# Nanobody recognition of a bacterial glyoxalase-family protein

The target is a bacterial protein of the glyoxalase/bleomycin resistance protein/dioxygenase family.

Target sequence: MMKFDHAALQVQNMDRAIAFYTEKLGFTLNNRAINQEEQEEYAFISAGNVRIELIQDLTNDYTLPILKKPFCPHLCVEVEDLEVAVRDLEAMEIPILRGPLEIENEETWVYFSDPDHNVLEFIQWYNKK

Starting nanobody sequence: QVQLVESGGALVQPGGSLRLSCAASGFTDNTIPMRWYRQAPGKEREWVAGIMGILGFPSYEDSVEGRFTISRDDARNTVYLQMNSLKPEDTAVYYCTKGVYVSSLDRVVYYWGQGTQVTVSS

Backbone model:
């Protein structure tokens, strides 16, 4: 049986990325290591049912993605209360790329990014599909 | 003047339960991470559980997972640690910590409470 395991995000600076996800967003750092053969540093982080791998290429500078609509690819985490989540993003000086957006009686969401321009979404479902 | 006050520590028999509380006051932000640590006599302080960051998902040290539950009451600015199936090795002083985001550092700095004693023995 196949199961979804994780998504991977490229980062320019592993220390900065870990601090962002663990301190600001509340992910747990599960594992961090260097793959010498691939010349990469990697880290696994998790929150609830979300598992993410952060990868830094140790041989090259990473050119950060351009942040524009439709903001893809992105990873989405469901939150209990989007208004609270937006307040928290602002309090930690995480700029909102777009939103809050709403589909009446269905959902509300926002897009933001990590320091390496990986797009994230918080969503609150009123009527989950 | 920021302050963290732990309460609820007691003497309890193995298999028993306790609920610890940590009341935060003087902080301007209610959403920043809170963690529980413990320190047994002669041992280093160790992390036990946390509600960390915007996502607010609880996380636990392996030896307490399934037995301890962390939760928070934002209205009272209080975090709880429900401890079930207590074992003698859970005997320790339990400390609460709360993070404060420091904009100039772009980092979270942690404050510590005074601790509350939990003793598990027959």
């Amino acid at each position: 049986m196949m199961k979804f395991d994780h998504a991977a995000l490229q980062v320019q600076n592993m220390d900065r990325a870990i601090a962002f996800y663990t301190e600001k967003l509340g992910f747990t750092l599960n594992n961090r290591a260097i793959n010498q053969e691939e010349q990469e540093e990697y880290a696994f982080i998790s929150a609830g049912n979300v598992r993410i791998e952060l990868i830094q290429d140790l041989t090259n500078d990473y050119t950060l993605p351009i942040l524009k609509k439709p903001f893809c690819p992105h990873l989405c985490v469901e939150v209990e209360d989007l208004e609270v989540a937006v307040r928290d993003l602002e309090a930690m000086e995480i700029p909102i790329l777009r939103g809050p957006l709403e589909i009446e009686n269905e959902e509300t969401w926002v897009y933001f990014s990590d320091p390496d321009h990986n797009v994230l979404e918080f969503i609150q479902w009123y009527n989950k599909k | 003047q920021v302050q963290l006050v732990e309460s609820g520590g007691a003497l309890v028999q193995p298999g028993g339960s306790l609920r610890l509380s940590c009341a935060a006051s003087g902080f301007t932000d209610n959403t920043i991470p809170m963690r529980w640590y413990r320190q047994a006599p002669g041992k280093e302080r160790e992390w036990v559980a946390g509600i960390m960051g915007i996502l607010g998902f609880p996380s636990y040290e392996d030896s307490v997972e399934g037995r301890f539950t962390i939760s928070r009451d934002d209205a009272r600015n209080t975090v709880y640690l429900q401890m079930n199936s207590l074992k003698p090795e859970d005997t320790a002083v339990y400390y609460c910590t709360k993070g404060v985001y420091v904009s100039s550092l772009d980092r979270v700095v942690y404050y510590w409470g005074q601790g509350t004693q939990v003793t598990v023995s027959s």

The site on the target joins two helical stretches, E23 to L25 and V84 to M92, with adjoining loops and the strand residues A47, V77 and F122. It mixes hydrophobic side chains with charged ones such as K24, D88 and E93. Numbering runs sequentially along each chain and follows no antibody scheme.

All structures and outcomes here are computed predictions, plausible but untested by experiment. Each trial alters the working design, the best variant up to that point.

## Trial 1: M52H and Y101W

M52 in CDR2 grazes target T22, L25 and G26, while Y101 in CDR3 rests against target K24, M92 and E93. With histidine and tryptophan in their places, predicted affinity is lower, and the starting design stays. No reliable pose emerges to show which substitution is responsible.

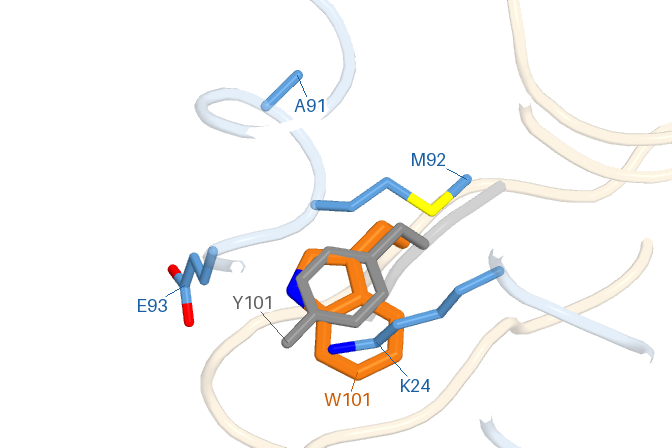
Y101W beside target K24, M92 and E93, with the old side chain gray, the new one orange and target residues blue. The close-ups each come from a single predicted structure, whose polar contacts are dashed; the description keeps to bonds found in a majority of the models.

## Trial 2: D29E and D106I

D29 in CDR1, which brushes target A91, is lengthened, and D106 in CDR3, salt-bridged to target K24, becomes hydrophobic. The pair is disfavored by the calculation and dropped. The binding geometry is uncertain, but isoleucine cannot form a salt bridge, which may contribute.

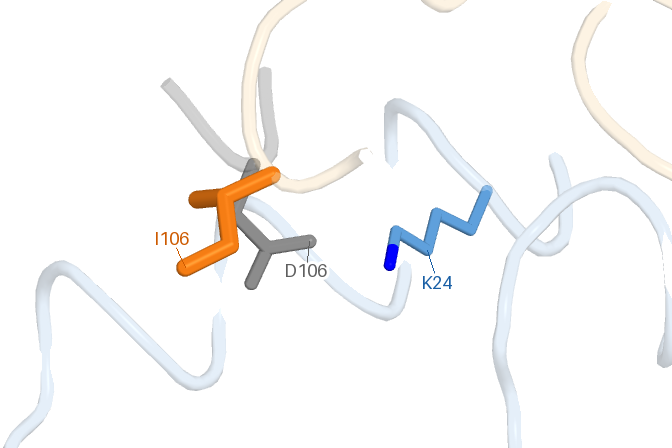
D106I beside target K24.

## Trial 3: N30S and V108L

N30 in CDR1 has no persistent partner, whereas V108 in CDR3 lies against target E23 and hydrogen-bonds to it through the backbone. With serine and leucine, the modelled interface improves, and both enter the working design.

S30 hydrogen-bonds to target D88, and binder I32 settles against the same residue. L108 still meets target E23 but loses the hydrogen bond, and binder R107 loses its salt bridge there. Better anchoring of CDR1 plausibly outweighs these losses.

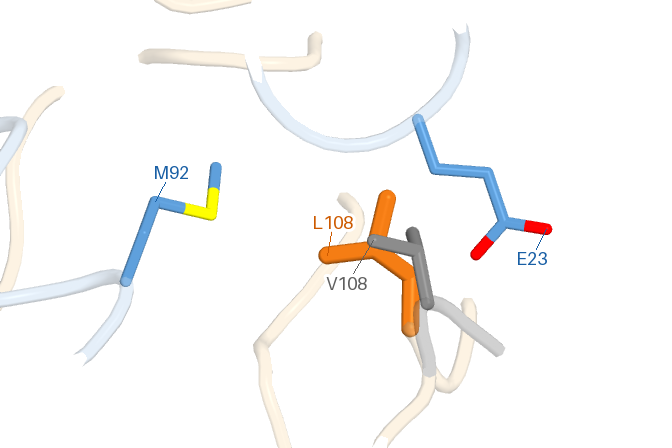
V108L with target E23 and M92.

## Trial 4: I54T

I54 in CDR2 pairs its backbone with that of target K24 and L25, and nestles among those residues, D88, L89, M92 and F122. On changing it to threonine, computed binding goes down sharply, so isoleucine stays. No dependable pose remains, probably because a smaller, polar side chain suits this largely hydrophobic pocket poorly.

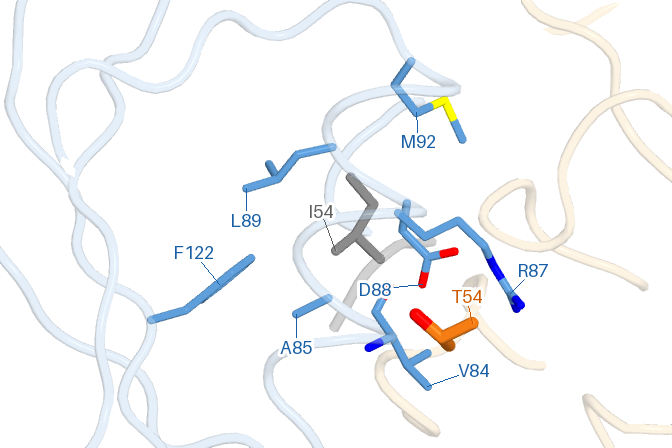
I54T laid onto the earlier design's pose, among target D88, L89, M92 and F122.

## Trial 5: S103N and D106E

Both substitutions enlarge CDR3 residues that now make only glancing contact, S103 with target E93 and D106 with target K24. Predicted affinity is much lower, and neither is kept. The complex cannot be modelled with confidence, and such light contacts do not explain the loss.

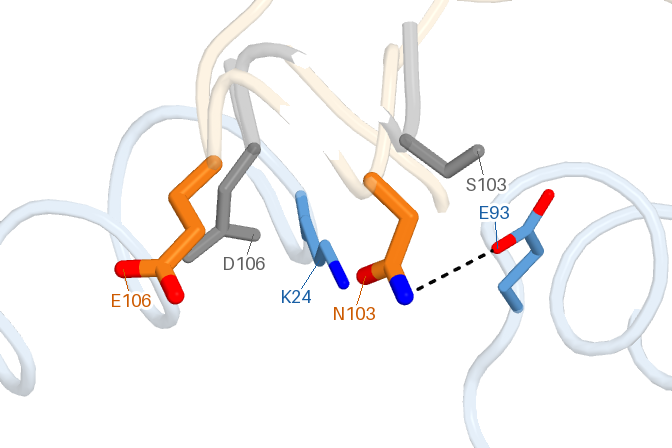
S103N and D106E near target K24 and E93.

## Trial 6: M52F and Y101W

Phenylalanine replaces M52, now against target G26, and tryptophan replaces Y101 over target K24, M92 and E93. The combination is predicted to be harmless but brings no gain, and is set aside. Both new rings keep the old partners. Comparison with trial 1 suggests that position 52 tolerates phenylalanine better than the more polar histidine, although the backgrounds differ.

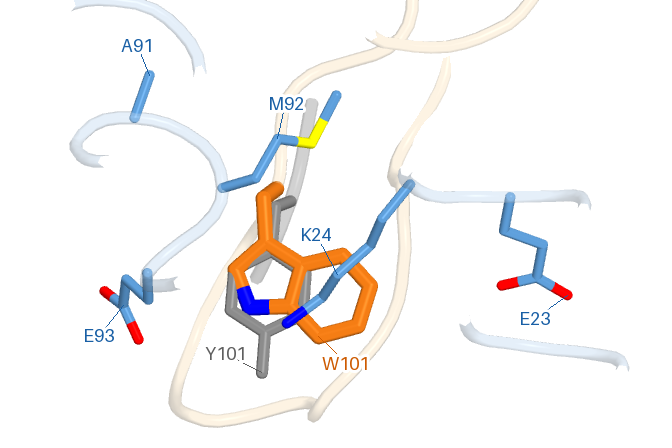
Y101W with target E23, K24, M92 and E93.

## Trial 7: D29F and I54L

D29, at the edge of target A91, becomes aromatic, and I54, in the pocket around target L25 and F122, becomes its isomer leucine. The modelled interface deteriorates, leaving the working design unchanged. The pocket may prefer isoleucine's branching, but the pose is unresolved and F29 could equally be responsible.

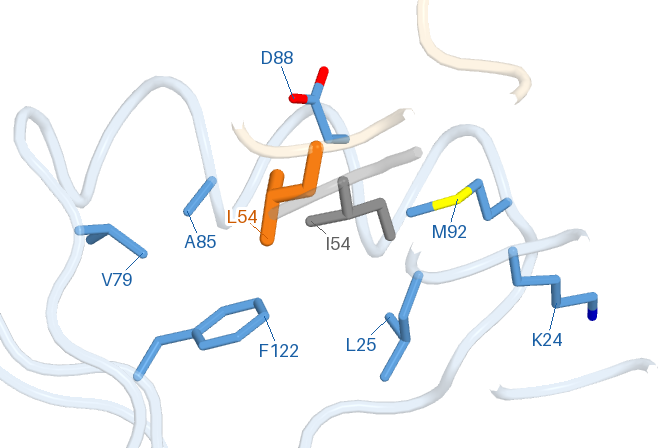
I54L among target L25, D88, M92 and F122.

## Trial 8: F57Y and Y101W

F57 in CDR2, covering target A47 and G48, gains a hydroxyl, while Y101, on target K24, M92 and E93, becomes tryptophan. Computed binding goes up, and both are carried forward.

Each ring retains its partners, while binder P33 now reaches target M92 and binder D74 meets target V84. The broader indole may cover the target's lysine and methionine more fully, though this trial cannot separate the substitutions.

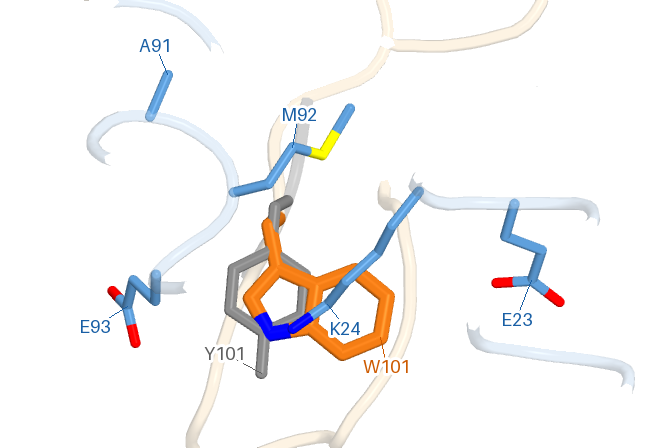
Y101W against target K24, A91, M92 and E93.

## Trial 9: P33N

P33 in CDR1 leans on target M92. Asparagine here is strongly favored by the calculation and joins the working design.

N33 itself hardly reaches M92. However, binder S30 adds a backbone hydrogen bond to target D88, and binder D29 closes on target A91. In the nanobody framework, R72 loses a salt bridge to target D88 and D74 leaves target V84. Removing proline's backbone constraint may let CDR1 fit the helix better.

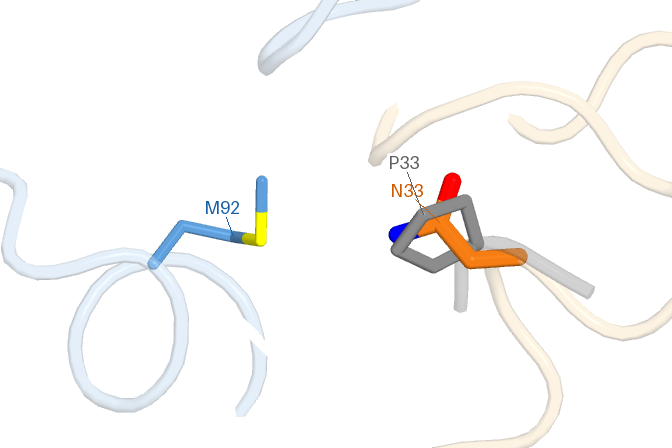
P33N beside target M92.

## Trial 10: D29L and W101Y

D29, touching target A91 and close to the like-charged D88, becomes leucine. W101, on target K24, M92 and E93, reverts to tyrosine. The pair is predicted to be very harmful and is discarded. No trustworthy pose is available, and the cost could come from the smaller ring, the hydrophobic leucine or both.

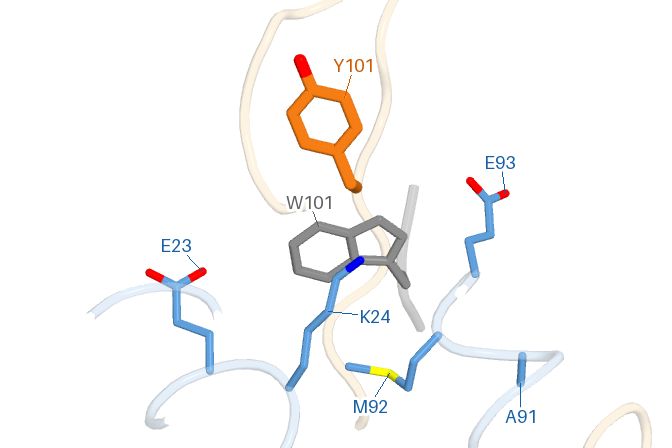
W101Y laid onto the earlier design's pose, near target K24, M92 and E93.

## Trial 11: L55V and W101L

L55 in CDR2 makes a backbone hydrogen bond with target L25 and contacts L25, F27, V77 and F122. W101 spans target K24, M92 and E93. When both shrink, predicted affinity is lower, so the larger residues stay.

V55 keeps the backbone bond but no longer reaches target V77 or F122, and L101 loses target K24. Reduced burial at either position is a likely cause.

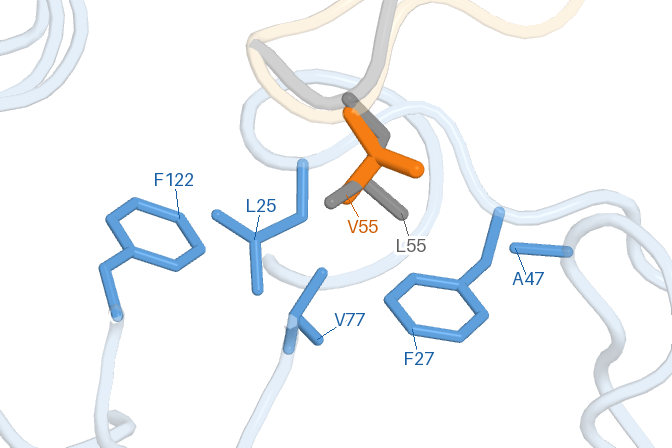
L55V with target L25, F27, V77 and F122.

## Trial 12: S30N and L55Y

S30, hydrogen-bonded to target D88, returns to asparagine, and tyrosine replaces L55 among target L25, F27, V77 and F122. The modelled interface deteriorates severely, and neither is retained. The nanobody finds no well-defined placement. Tyrosine may overfill the pocket, and asparagine may disturb the bonding to D88.

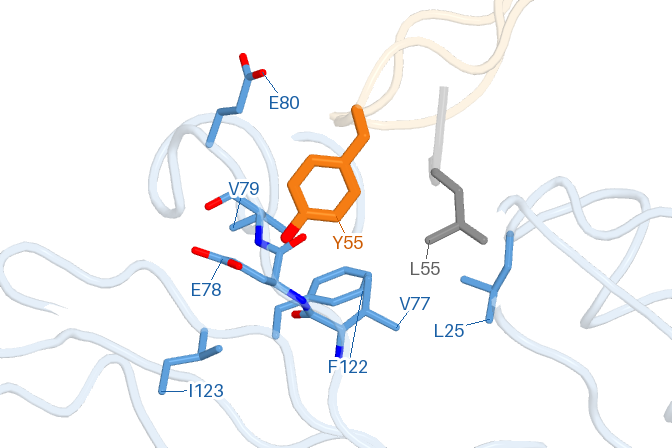
L55Y laid onto the earlier design's pose, near target L25, V77 and F122.

## Trial 13: S30A

S30 holds target D88 through both backbone and side chain, and alanine removes only its hydroxyl. Computed binding goes down steeply, so serine remains. A30 merely skims target V84 and D88, with the hydrogen bonds gone. The hydroxyl probably both binds the carboxylate and positions the backbone to do likewise.

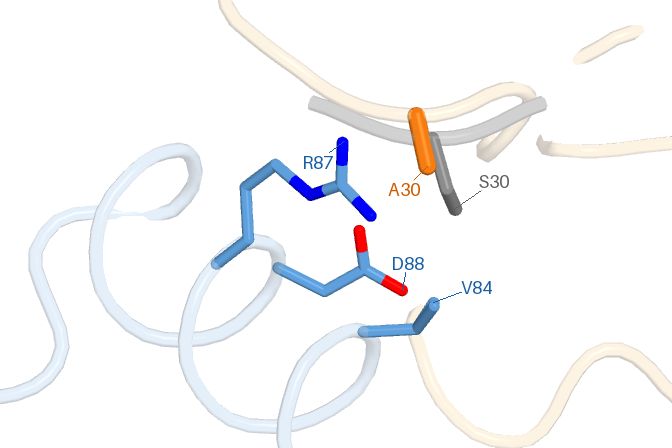
S30A beside target V84, R87 and D88.

## Trial 14: D29N and Y57N

Asparagine replaces both D29, next to target A91 and D88, and Y57, over target A47 and G48. The calculation disfavors this variant, and it is not kept. N29 only brushes target R87, D88 and A91, and N57 scarcely meets its former partners. Losing the ring likely costs more than any relief of charge repulsion returns.

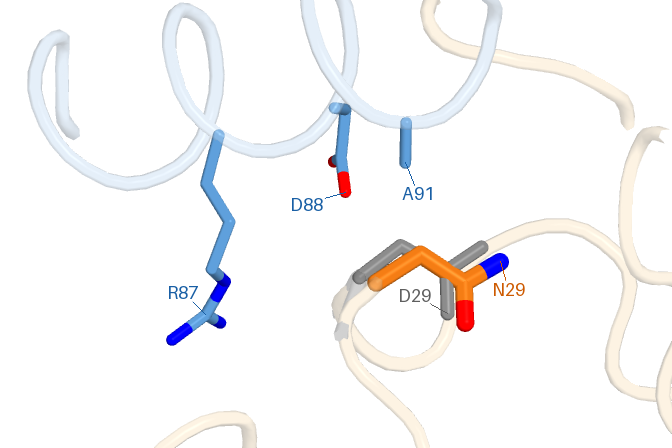
D29N near target R87, D88 and A91.

## Trial 15: N33Y and W101H

N33, in faint contact with target M92, becomes tyrosine, and W101, across target K24, M92 and E93, becomes histidine. Predicted affinity is far lower, and the working design stands.

Y33 hydrogen-bonds to the backbone of target E23 and K24 and lies against E23 and M92, while H101 loses K24. The smaller ring or an awkward fit of Y33 may outweigh the added contacts.

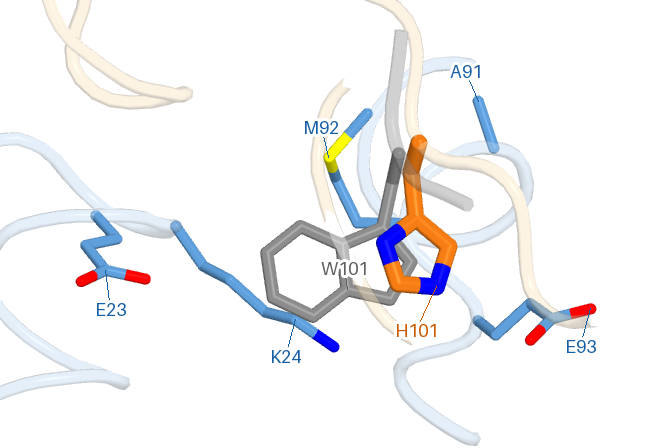
W101H with target K24, M92 and E93.

## Trial 16: Y57F

This substitution removes the hydroxyl from the ring covering target A47 and G48. Computed binding is essentially unchanged, and Y57 stays. Phenylalanine makes the same contacts, suggesting that the ring is what matters and that Y101W supplied most of the gain in trial 8.

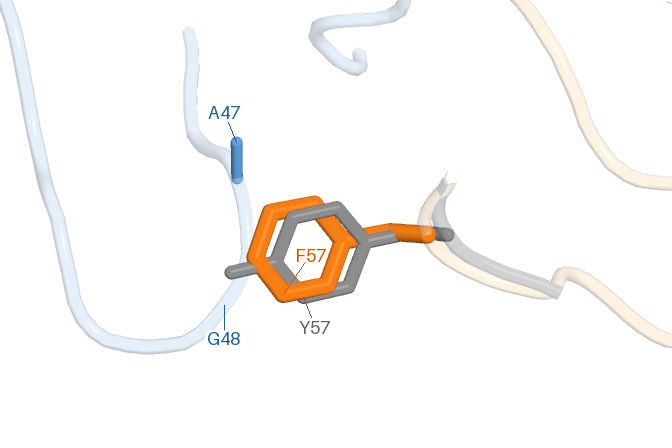
Y57F over target A47 and G48.

## Trial 17: T28R and D29S

T28 in CDR1, whose backbone hydrogen-bonds to target R87, becomes arginine. D29, against target A91 and near D88, becomes serine. Together they are predicted to be helpful, and both are kept.

R28 preserves the bond to target R87, adds one to the backbone of E90 and rests on A91. S29 also bonds to target R87 through its backbone. The new bonds and the removal of a negative charge beside target D88 may both contribute.

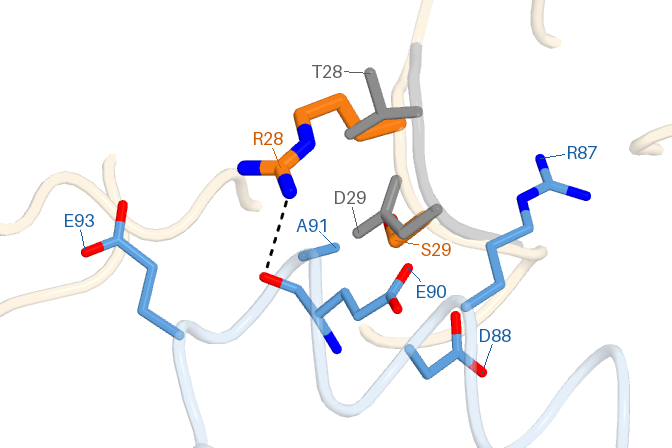
T28R and D29S with target R87, D88, E90 and A91.

## The resulting design

The best design in the series carries T28R, D29S, N30S, P33N, F57Y, Y101W and V108L. Its predicted affinity is much higher than that of the start, and its interface is modelled with confidence.

Final sequence: QVQLVESGGALVQPGGSLRLSCAASGFRSSTINMRWYRQAPGKEREWVAGIMGILGYPSYEDSVEGRFTISRDDARNTVYLQMNSLKPEDTAVYYCTKGVWVSSLDRLVYYWGQGTQVTVSS

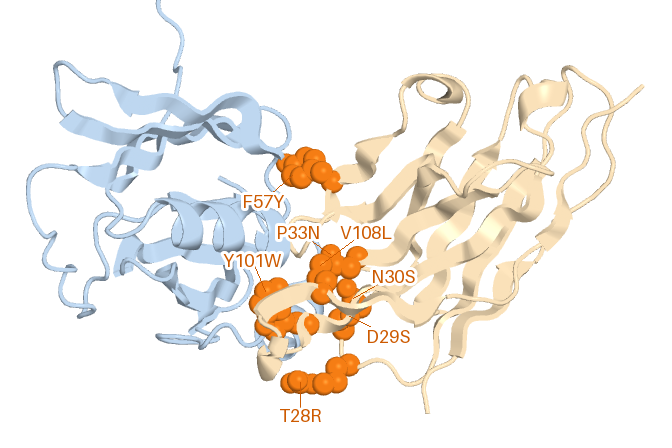
The final complex, with the target pale blue, the nanobody pale orange and side chains that differ from the start as orange spheres.

## What the target asks of a binder

The predictions favor a hydrophobic CDR2 tip, with I54 and L55 pairing with the target backbone and filling the pocket around target L25 and F122. They also favor phenylalanine or tyrosine at binder position 57, over target A47 and G48, and tryptophan at 101, across target K24, M92 and E93.

Along the helix bearing target D88, the preferred CDR1 has serine at 30, asparagine rather than proline at 33, and arginine at 28 together with serine at 29.

The clearest things to avoid are a small polar residue at binder position 54 and loss of the hydroxyl at 30. Paired substitutions also argue, less directly, against resizing L55, shrinking W101, removing the ring at 57, altering S103 and D106, or leaving an acidic side chain beside target D88.